# Substitution by substitution: an antibody against a bacterial sulfur carrier

The starting design was an antibody Fv, a pair of heavy-chain and light-chain variable domains, modelled against the sulfur carrier subunit of bacterial molybdopterin synthase.

Target sequence: MMSKIRTTIKFFASMKDAIGERERTVLLPEGSNVDYILKDLKNQYPKLAKMIDCSFIALNEEYALKHTLLKEGDSLAIIPPVSGG

Starting design: VH: EVKLQESGGGLVQPGGSMKLSCVASGFTLGFNFASWVRQSPEKGLEWVAEINGGGPDIATHYAESVKGKFIISRDDSKSRLYLQMNSLRAEDTGIYYCVLQDVLQPDSEYWGQGTSVTVSS VL: DIQLTQSPAFMAASPGEKVTITCSVSSSVNTGFLHWYQQKSETSPKPWIYGTSNLQSGVPVRFSGSGSGTSYSLTISSMEAEDAATYYCQQNQKYPITFGGGTKLEIK

The predicted pose of the binder on its target:
Amino acid sequence: MMSKIRTTIKFFASMKDAIGERERTVLLPEGSNVDYILKDLKNQYPKLAKMIDCSFIALNEEYALKHTLLKEGDSLAIIPPVSGG
Amino acid sequence: EVKLQESGGGLVQPGGSMKLSCVASGFTLGFNFASWVRQSPEKGLEWVAEINGGGPDIATHYAESVKGKFIISRDDSKSRLYLQMNSLRAEDTGIYYCVLQDVLQPDSEYWGQGTSVTVSS
Amino acid sequence: DIQLTQSPAFMAASPGEKVTITCSVSSSVNTGFLHWYQQKSETSPKPWIYGTSNLQSGVPVRFSGSGSGTSYSLTISSMEAEDAATYYCQQNQKYPITFGGGTKLEIK
């Protein structure tokens, strides 16, 4: 039984600037979904919660719903809105 | 700074019960992996149990040697991880470590100093 | 269960020697799920190398990790006295999470 899966989180634009990284590969519990990552990011970066809530989320370059399950090797992009203020 | 402190170990007779506690400061249990690992001279390092949080379901997993005997749990409001150990036997003797790993930062894994458990007549 | 077999169980090295410790894995694992720990007497294990080859913060650059599939290694390019410790490999790809039996490394 898989214990964990690898997922690459890609940070774009103001998300990249705020976090200071272009991407990060993480180990998630088997059975994790998109919402799991978003909630964990907001917990670790509370100041980015609104930006994350407003971001476009792509899984393997396609729009993803919060309940979409993650699989080994998936790539999740977090693309914040470009309109300033 | 992240700091982990285990407590609750000691001497216990075979068949007895004991509850270990781990308090975390500077680390939110919430979404992260939390586990117990034990160490003895005879068996080396042995993973015991893991509880994850913040996922679609909170899930627990156990080493086969402790299934049905040990219960891992947590209290996020107190930043505490627990291990209830029942039906203890001599082979459960060892140093028990609390281990926390940040889900989003794979280089961020923390170990406590351990609490000693001795199961002996 | 995935079993990890470390070799050697014990070794000594002189200052400046190259040290290689191996970890043989009973079924193939992805490199992101193989990790190394350093433990010195009377202390808890310390994360040392994660995901096969990534050094933890503060780990000297003389340490490196490599491998894939069923064969992994930790290498010290030039042994120093402070490197004397026990080293463990671990896989966390599948439950149960398992550790190697350890390699005790001493300085000559």

The heavy-chain loops sat across the target's strand from Arg24 to Pro29 and its helix from Tyr36 to Gln44. The light-chain loops met the target's N-terminal segment, Leu27 and Glu72. Numbering runs sequentially along each chain, without an antibody scheme.

All structures and binding outcomes here were computed, and none was checked by experiment. A script made each substitution in the best design so far, and only improvements were carried forward.

## Heavy-chain N52G

Heavy-chain Asn52, in CDR-H2, rested against the target's Pro29. The N52G variant was predicted to bind less avidly than the starting design. No reliable pose emerged, but glycine may have cost the proline contact and loosened the loop.

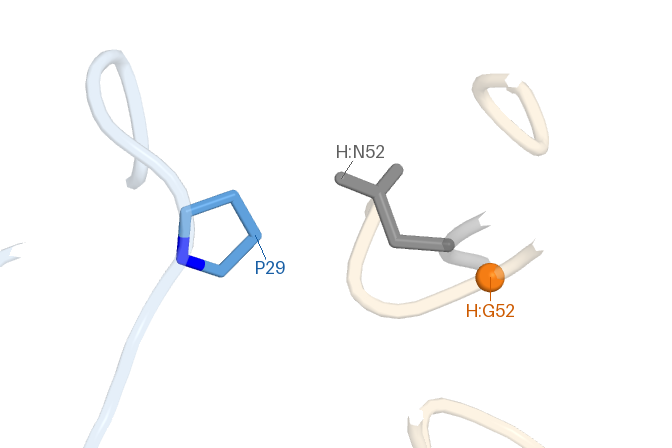
Heavy-chain N52G beside target Pro29, with the old side chain gray, the new residue orange and the target blue. The close-ups each come from a single predicted structure, whose polar contacts are dashed; the description keeps to bonds found in a majority of the models.

## Light-chain F33T

Light-chain Phe33, in CDR-L1, lay among the target's Lys4, Ile5, Arg6, Leu27 and Glu72. Computationally, the binder carrying F33T compared unfavorably with the starting design. Its placement was uncertain, though threonine was probably too small to cover the patch that the ring had spanned.

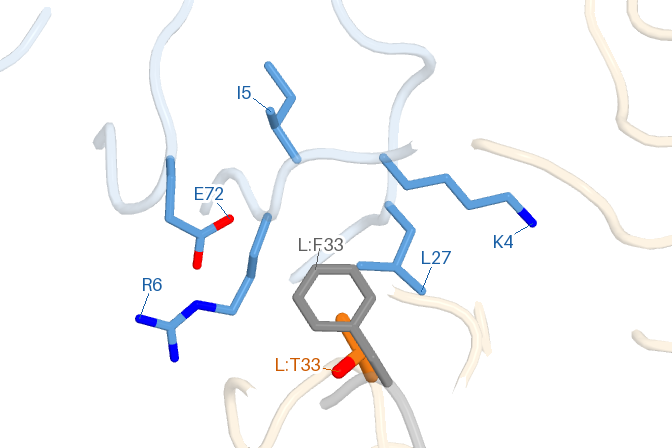
Light-chain F33T with target Lys4, Ile5, Arg6, Leu27 and Glu72.

## Heavy-chain E50P

Heavy-chain Glu50, in CDR-H2, formed a salt bridge with the target's Lys4. The short version for E50P: likely worse binding. There was no dependable pose to inspect. Proline removed the negative charge and restricted the backbone, and either could have been responsible.

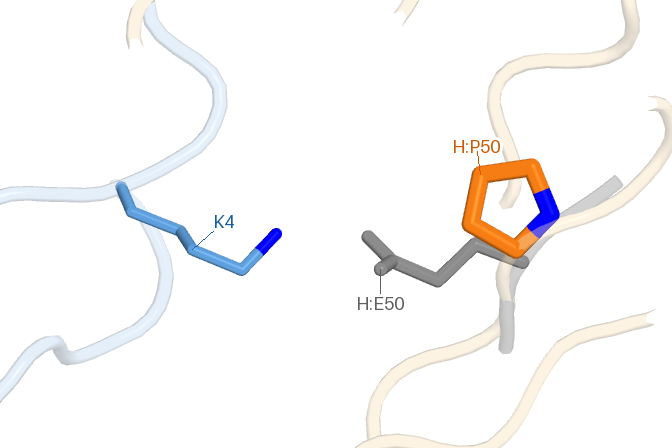
Heavy-chain E50P, laid onto the earlier design's pose, with target Lys4.

## Heavy-chain F31Y

Heavy-chain Phe31, in CDR-H1, leaned on the target's Lys39, Asp40 and Asn43, while its backbone hydrogen-bonded to Tyr36. The F31Y variant was expected to bind about as well as the starting design, which stayed in place.

Tyrosine kept the backbone bond and lay against target Tyr36, Lys39 and Asp40. Either ring apparently suited this face of the helix.

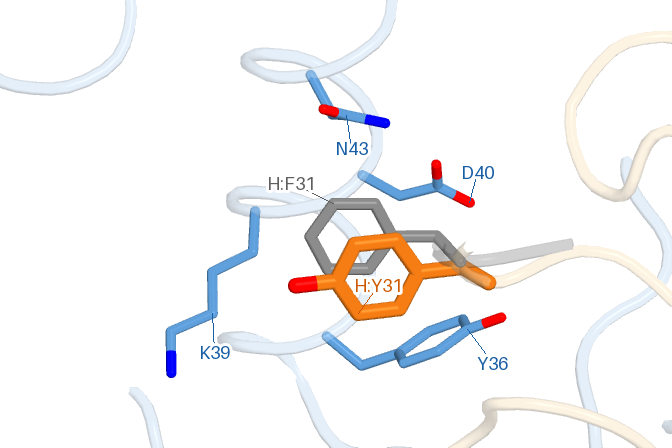
Heavy-chain F31Y with target Tyr36, Lys39, Asp40 and Asn43.

## Light-chain K94Y

Light-chain Lys94, in CDR-L3, touched the target's Met1 and Met2. In the calculations, the binder carrying K94Y compared favorably with the starting design and became the best design so far.

Tyrosine touched the same methionines. Their flexible, nonpolar side chains often settle against aromatic rings, so tyrosine probably offered a better surface than charged lysine.

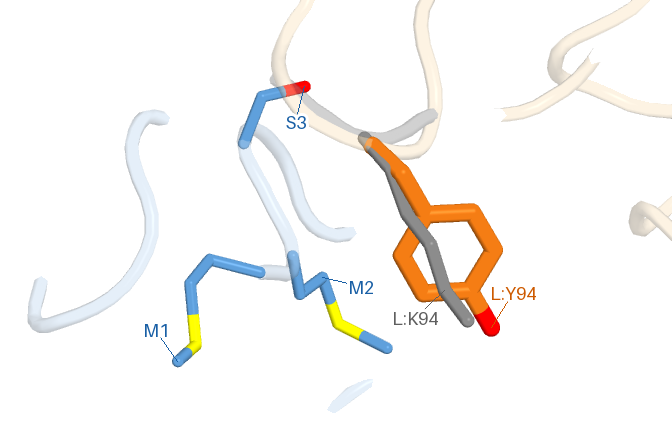
Light-chain K94Y with target Met1, Met2 and Ser3.

## Light-chain Y95S

Next door, light-chain Tyr95 contacted the target's Ser3 and shared a backbone-to-backbone hydrogen bond with its Met1. The verdict on Y95S: likely worse binding than the best design so far.

The variant could not be placed with confidence. Serine can make the same backbone bond in principle, which suggests that the ring mattered, perhaps by bracing the loop.

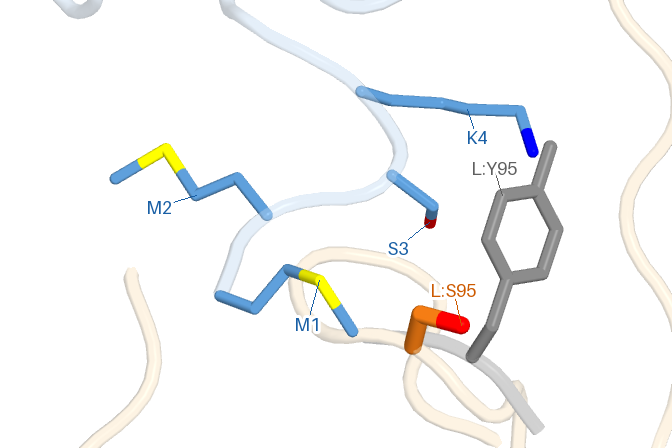
Light-chain Y95S with target Met1, Met2, Ser3 and Lys4.

## Heavy-chain D102P

Heavy-chain Asp102, in CDR-H3, hydrogen-bonded to the target's Gln44. The D102P variant was predicted to bind far more avidly than the best design so far, and the substitution was kept alongside light-chain K94Y.

Proline itself made no lasting contact with the target. Elsewhere, the backbone of heavy-chain Phe31 gained a hydrogen bond to target Asp40 and heavy-chain Pro106 met target Arg24, while heavy-chain Asn52 left target Pro29. The benefit was probably indirect: proline may have stiffened the loop in a useful shape, or removed a charge unwelcome near the target's Asp40.

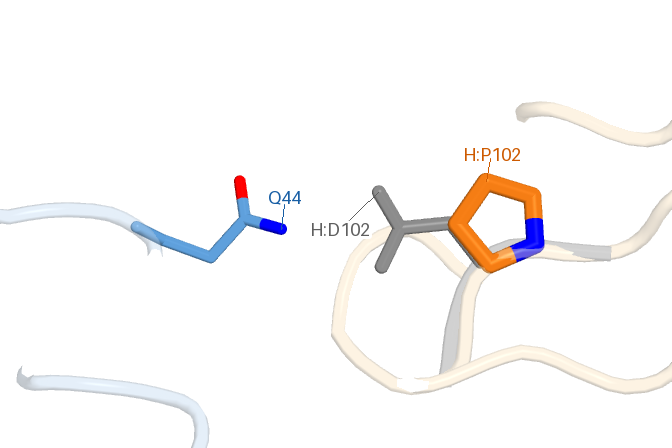
Heavy-chain D102P with target Gln44.

## Heavy-chain F33L

Heavy-chain Phe33, in CDR-H1, spanned the target's Lys4, Leu27, Leu28 and Pro29. Computationally, the binder carrying F33L bound far worse than the best design so far.

Leucine reached only Lys4. Heavy-chain Val103 picked up target Leu28, and heavy-chain Leu104 traded target Gln44 for Val26. Being hydrophobic was apparently insufficient without a ring's reach across the strand.

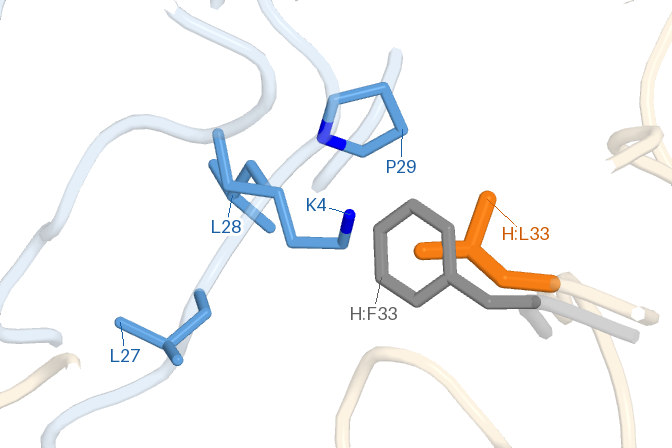
Heavy-chain F33L with target Lys4, Leu27, Leu28 and Pro29.

## Light-chain Y94F

Light-chain Tyr94, introduced earlier, lay against the target's Met1 and Met2. The short version for Y94F: likely no change in binding, so tyrosine stayed. Phenylalanine kept the same contacts, suggesting that the advantage over lysine had not depended on the hydroxyl.

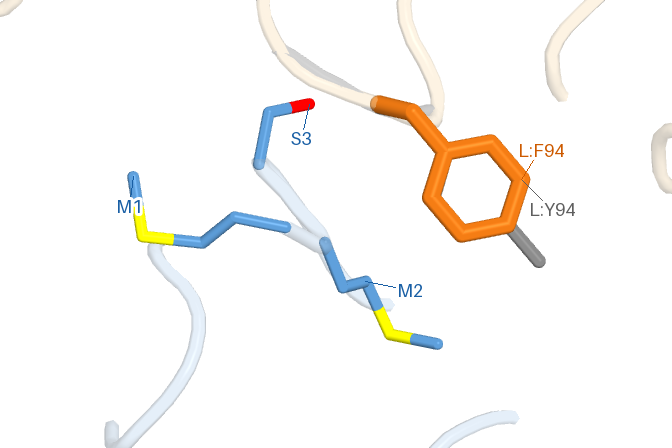
Light-chain Y94F with target Met1, Met2 and Ser3.

## Heavy-chain F33Y

This design returned to heavy-chain Phe33 and its patch of target Lys4, Leu27, Leu28 and Pro29. The F33Y variant was likely to bind about as well as the best design so far, and was not kept.

Tyrosine retained Lys4 and Pro29 and hydrogen-bonded to the Leu27 backbone. Heavy-chain Val103 and Leu104 gained contact with target Leu28 and Val26, respectively. Preserving the ring seemed to be what counted, with the new bond perhaps offsetting lost packing.

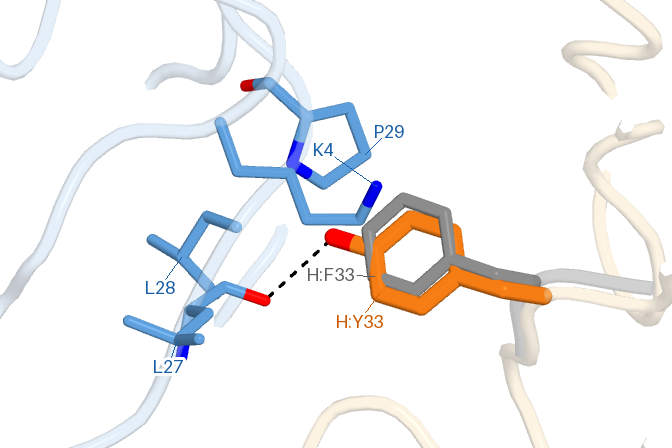
Heavy-chain F33Y with target Lys4, Leu27, Leu28 and Pro29.

## Light-chain T31Y

Light-chain Thr31, in CDR-L1, only grazed the target's Arg6. As modelled, the binder carrying T31Y bound comparably to the best design so far, and threonine remained. Tyrosine did hydrogen-bond to Arg6, but that bond may simply have replaced one with water.

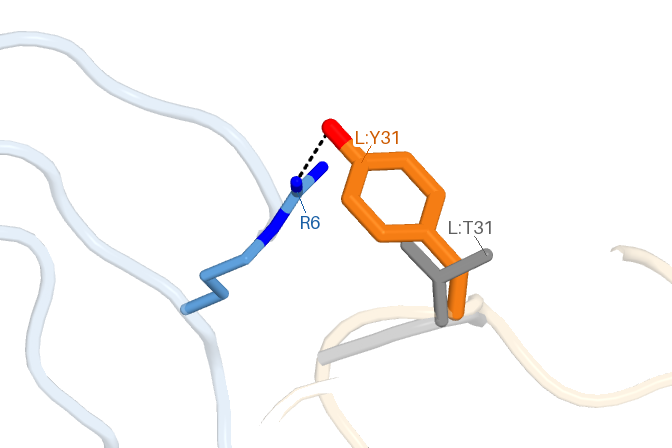
Light-chain T31Y with target Arg6.

## Light-chain F33W

Light-chain Phe33 still sat among the target's Lys4, Ile5, Arg6, Leu27 and Glu72. The verdict on F33W: likely much worse binding than the best design so far.

Tryptophan touched the same residues. Heavy-chain Val103 gained a backbone hydrogen bond with target Leu27, heavy-chain Leu104 met target Val26, and heavy-chain Pro106 moved from target Arg24 to Leu27. These contacts do not explain the drop. Together with the threonine result, it suggested a space sized for phenylalanine.

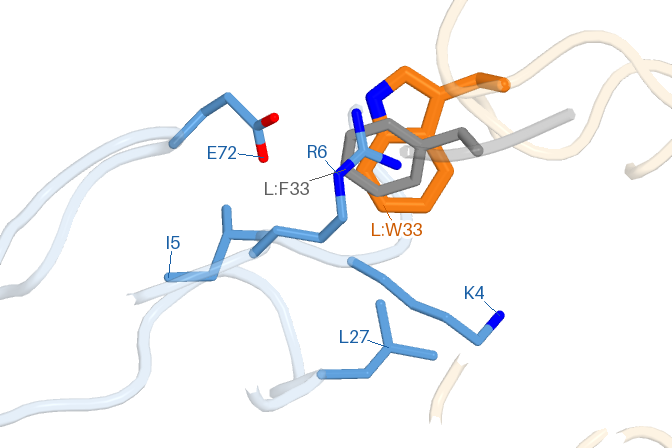
Light-chain F33W with target Lys4, Ile5, Arg6, Leu27 and Glu72.

## Heavy-chain L104I

Heavy-chain Leu104, in CDR-H3, nestled against the target's Asp40, Leu41 and Gln44, its backbone hydrogen-bonded to Arg24. The L104I variant was predicted to bind far less avidly than the best design so far.

Isoleucine merely brushed target Arg24 and Thr25. The contacts gained with D102P disappeared, and heavy-chain Asn52 returned to target Pro29. Isoleucine matches leucine in size but branches closer to the backbone, which probably kept it from fitting against the helix.

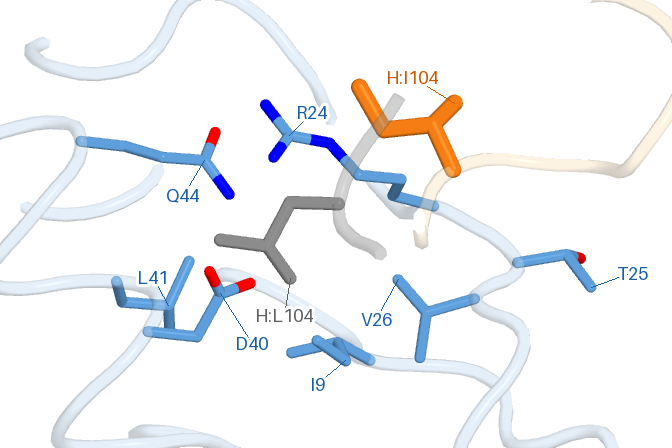
Heavy-chain L104I with target residues including Arg24, Thr25, Asp40, Leu41 and Gln44.

## Heavy-chain V103S

Heavy-chain Val103, in CDR-H3, rested on the target's Tyr36 at this stage. Computationally, the binder carrying V103S compared favorably with the best design so far and replaced it.

Serine hydrogen-bonded to target Asp40 and engaged the backbone of target Leu27 through both its own backbone and its hydroxyl. Heavy-chain Phe31, Asn52 and Asp57 gained contact with target Asn43, Pro29 and Tyr36, respectively, although the contacts gained with D102P were lost. A small polar residue seemingly satisfied partners that valine's side chain could not.

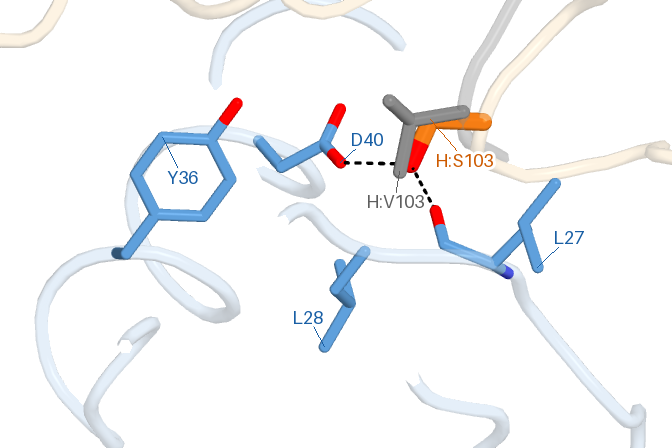
Heavy-chain V103S with target Leu27, Leu28, Tyr36 and Asp40.

## Heavy-chain D57P

Heavy-chain Asp57, in CDR-H2, now lay against the target's Tyr36. The short version for D57P: likely worse binding than the best design so far.

Proline held no persistent target contact, although the backbone of heavy-chain Gly53 gained a hydrogen bond to target Tyr36. Lost packing or an altered loop shape may have outweighed that bond.

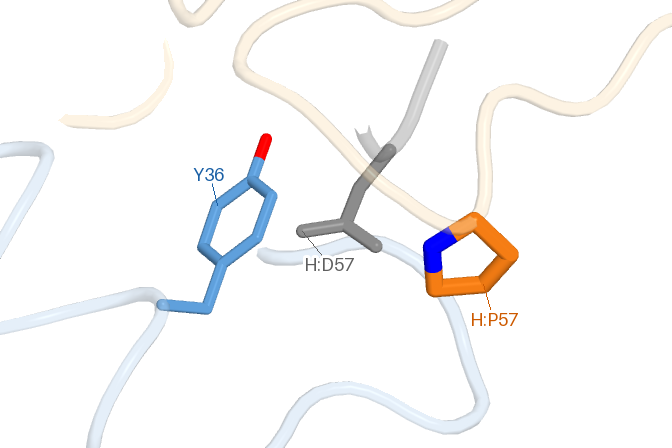
Heavy-chain D57P with target Tyr36.

## What this target wants from a binder

The best design overall combined light-chain K94Y with heavy-chain D102P and V103S. It was predicted to bind far better than the starting design, with a confidently modelled interface.

Final design: VH: EVKLQESGGGLVQPGGSMKLSCVASGFTLGFNFASWVRQSPEKGLEWVAEINGGGPDIATHYAESVKGKFIISRDDSKSRLYLQMNSLRAEDTGIYYCVLQPSLQPDSEYWGQGTSVTVSS VL: DIQLTQSPAFMAASPGEKVTITCSVSSSVNTGFLHWYQQKSETSPKPWIYGTSNLQSGVPVRFSGSGSGTSYSLTISSMEAEDAATYYCQQNQYYPITFGGGTKLEIK

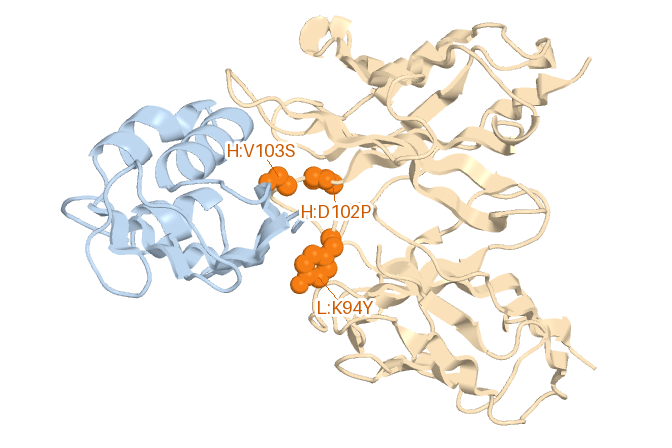
The whole final complex, with the target pale blue, the binder pale orange and side chains that differ from the start as orange spheres.

The predictions favored aromatic rings along the target's N-terminal segment and the strand around its Leu27. That meant phenylalanine at light-chain 33, tyrosine at light-chain 95, and either ring at light-chain 94 and heavy-chain 33. Either also served at heavy-chain 31, against the helix.

In heavy-chain CDR-H3, they favored proline at 102, a small hydrogen-bonding serine at 103, and leucine at 104 to reach the helix. In heavy-chain CDR-H2, they favored keeping Glu50 opposite target Lys4, Asn52 beside target Pro29, and Asp57 against target Tyr36.

The predictions argued against shrinking the rings at heavy-chain 33 or light-chain 33 and 95, enlarging light-chain 33 to tryptophan, placing isoleucine at heavy-chain 104, or putting glycine or proline at the CDR-H2 positions where each was tried. A new hydrogen bond did not by itself guarantee better predicted binding, and side-chain shape appeared to matter at least as much.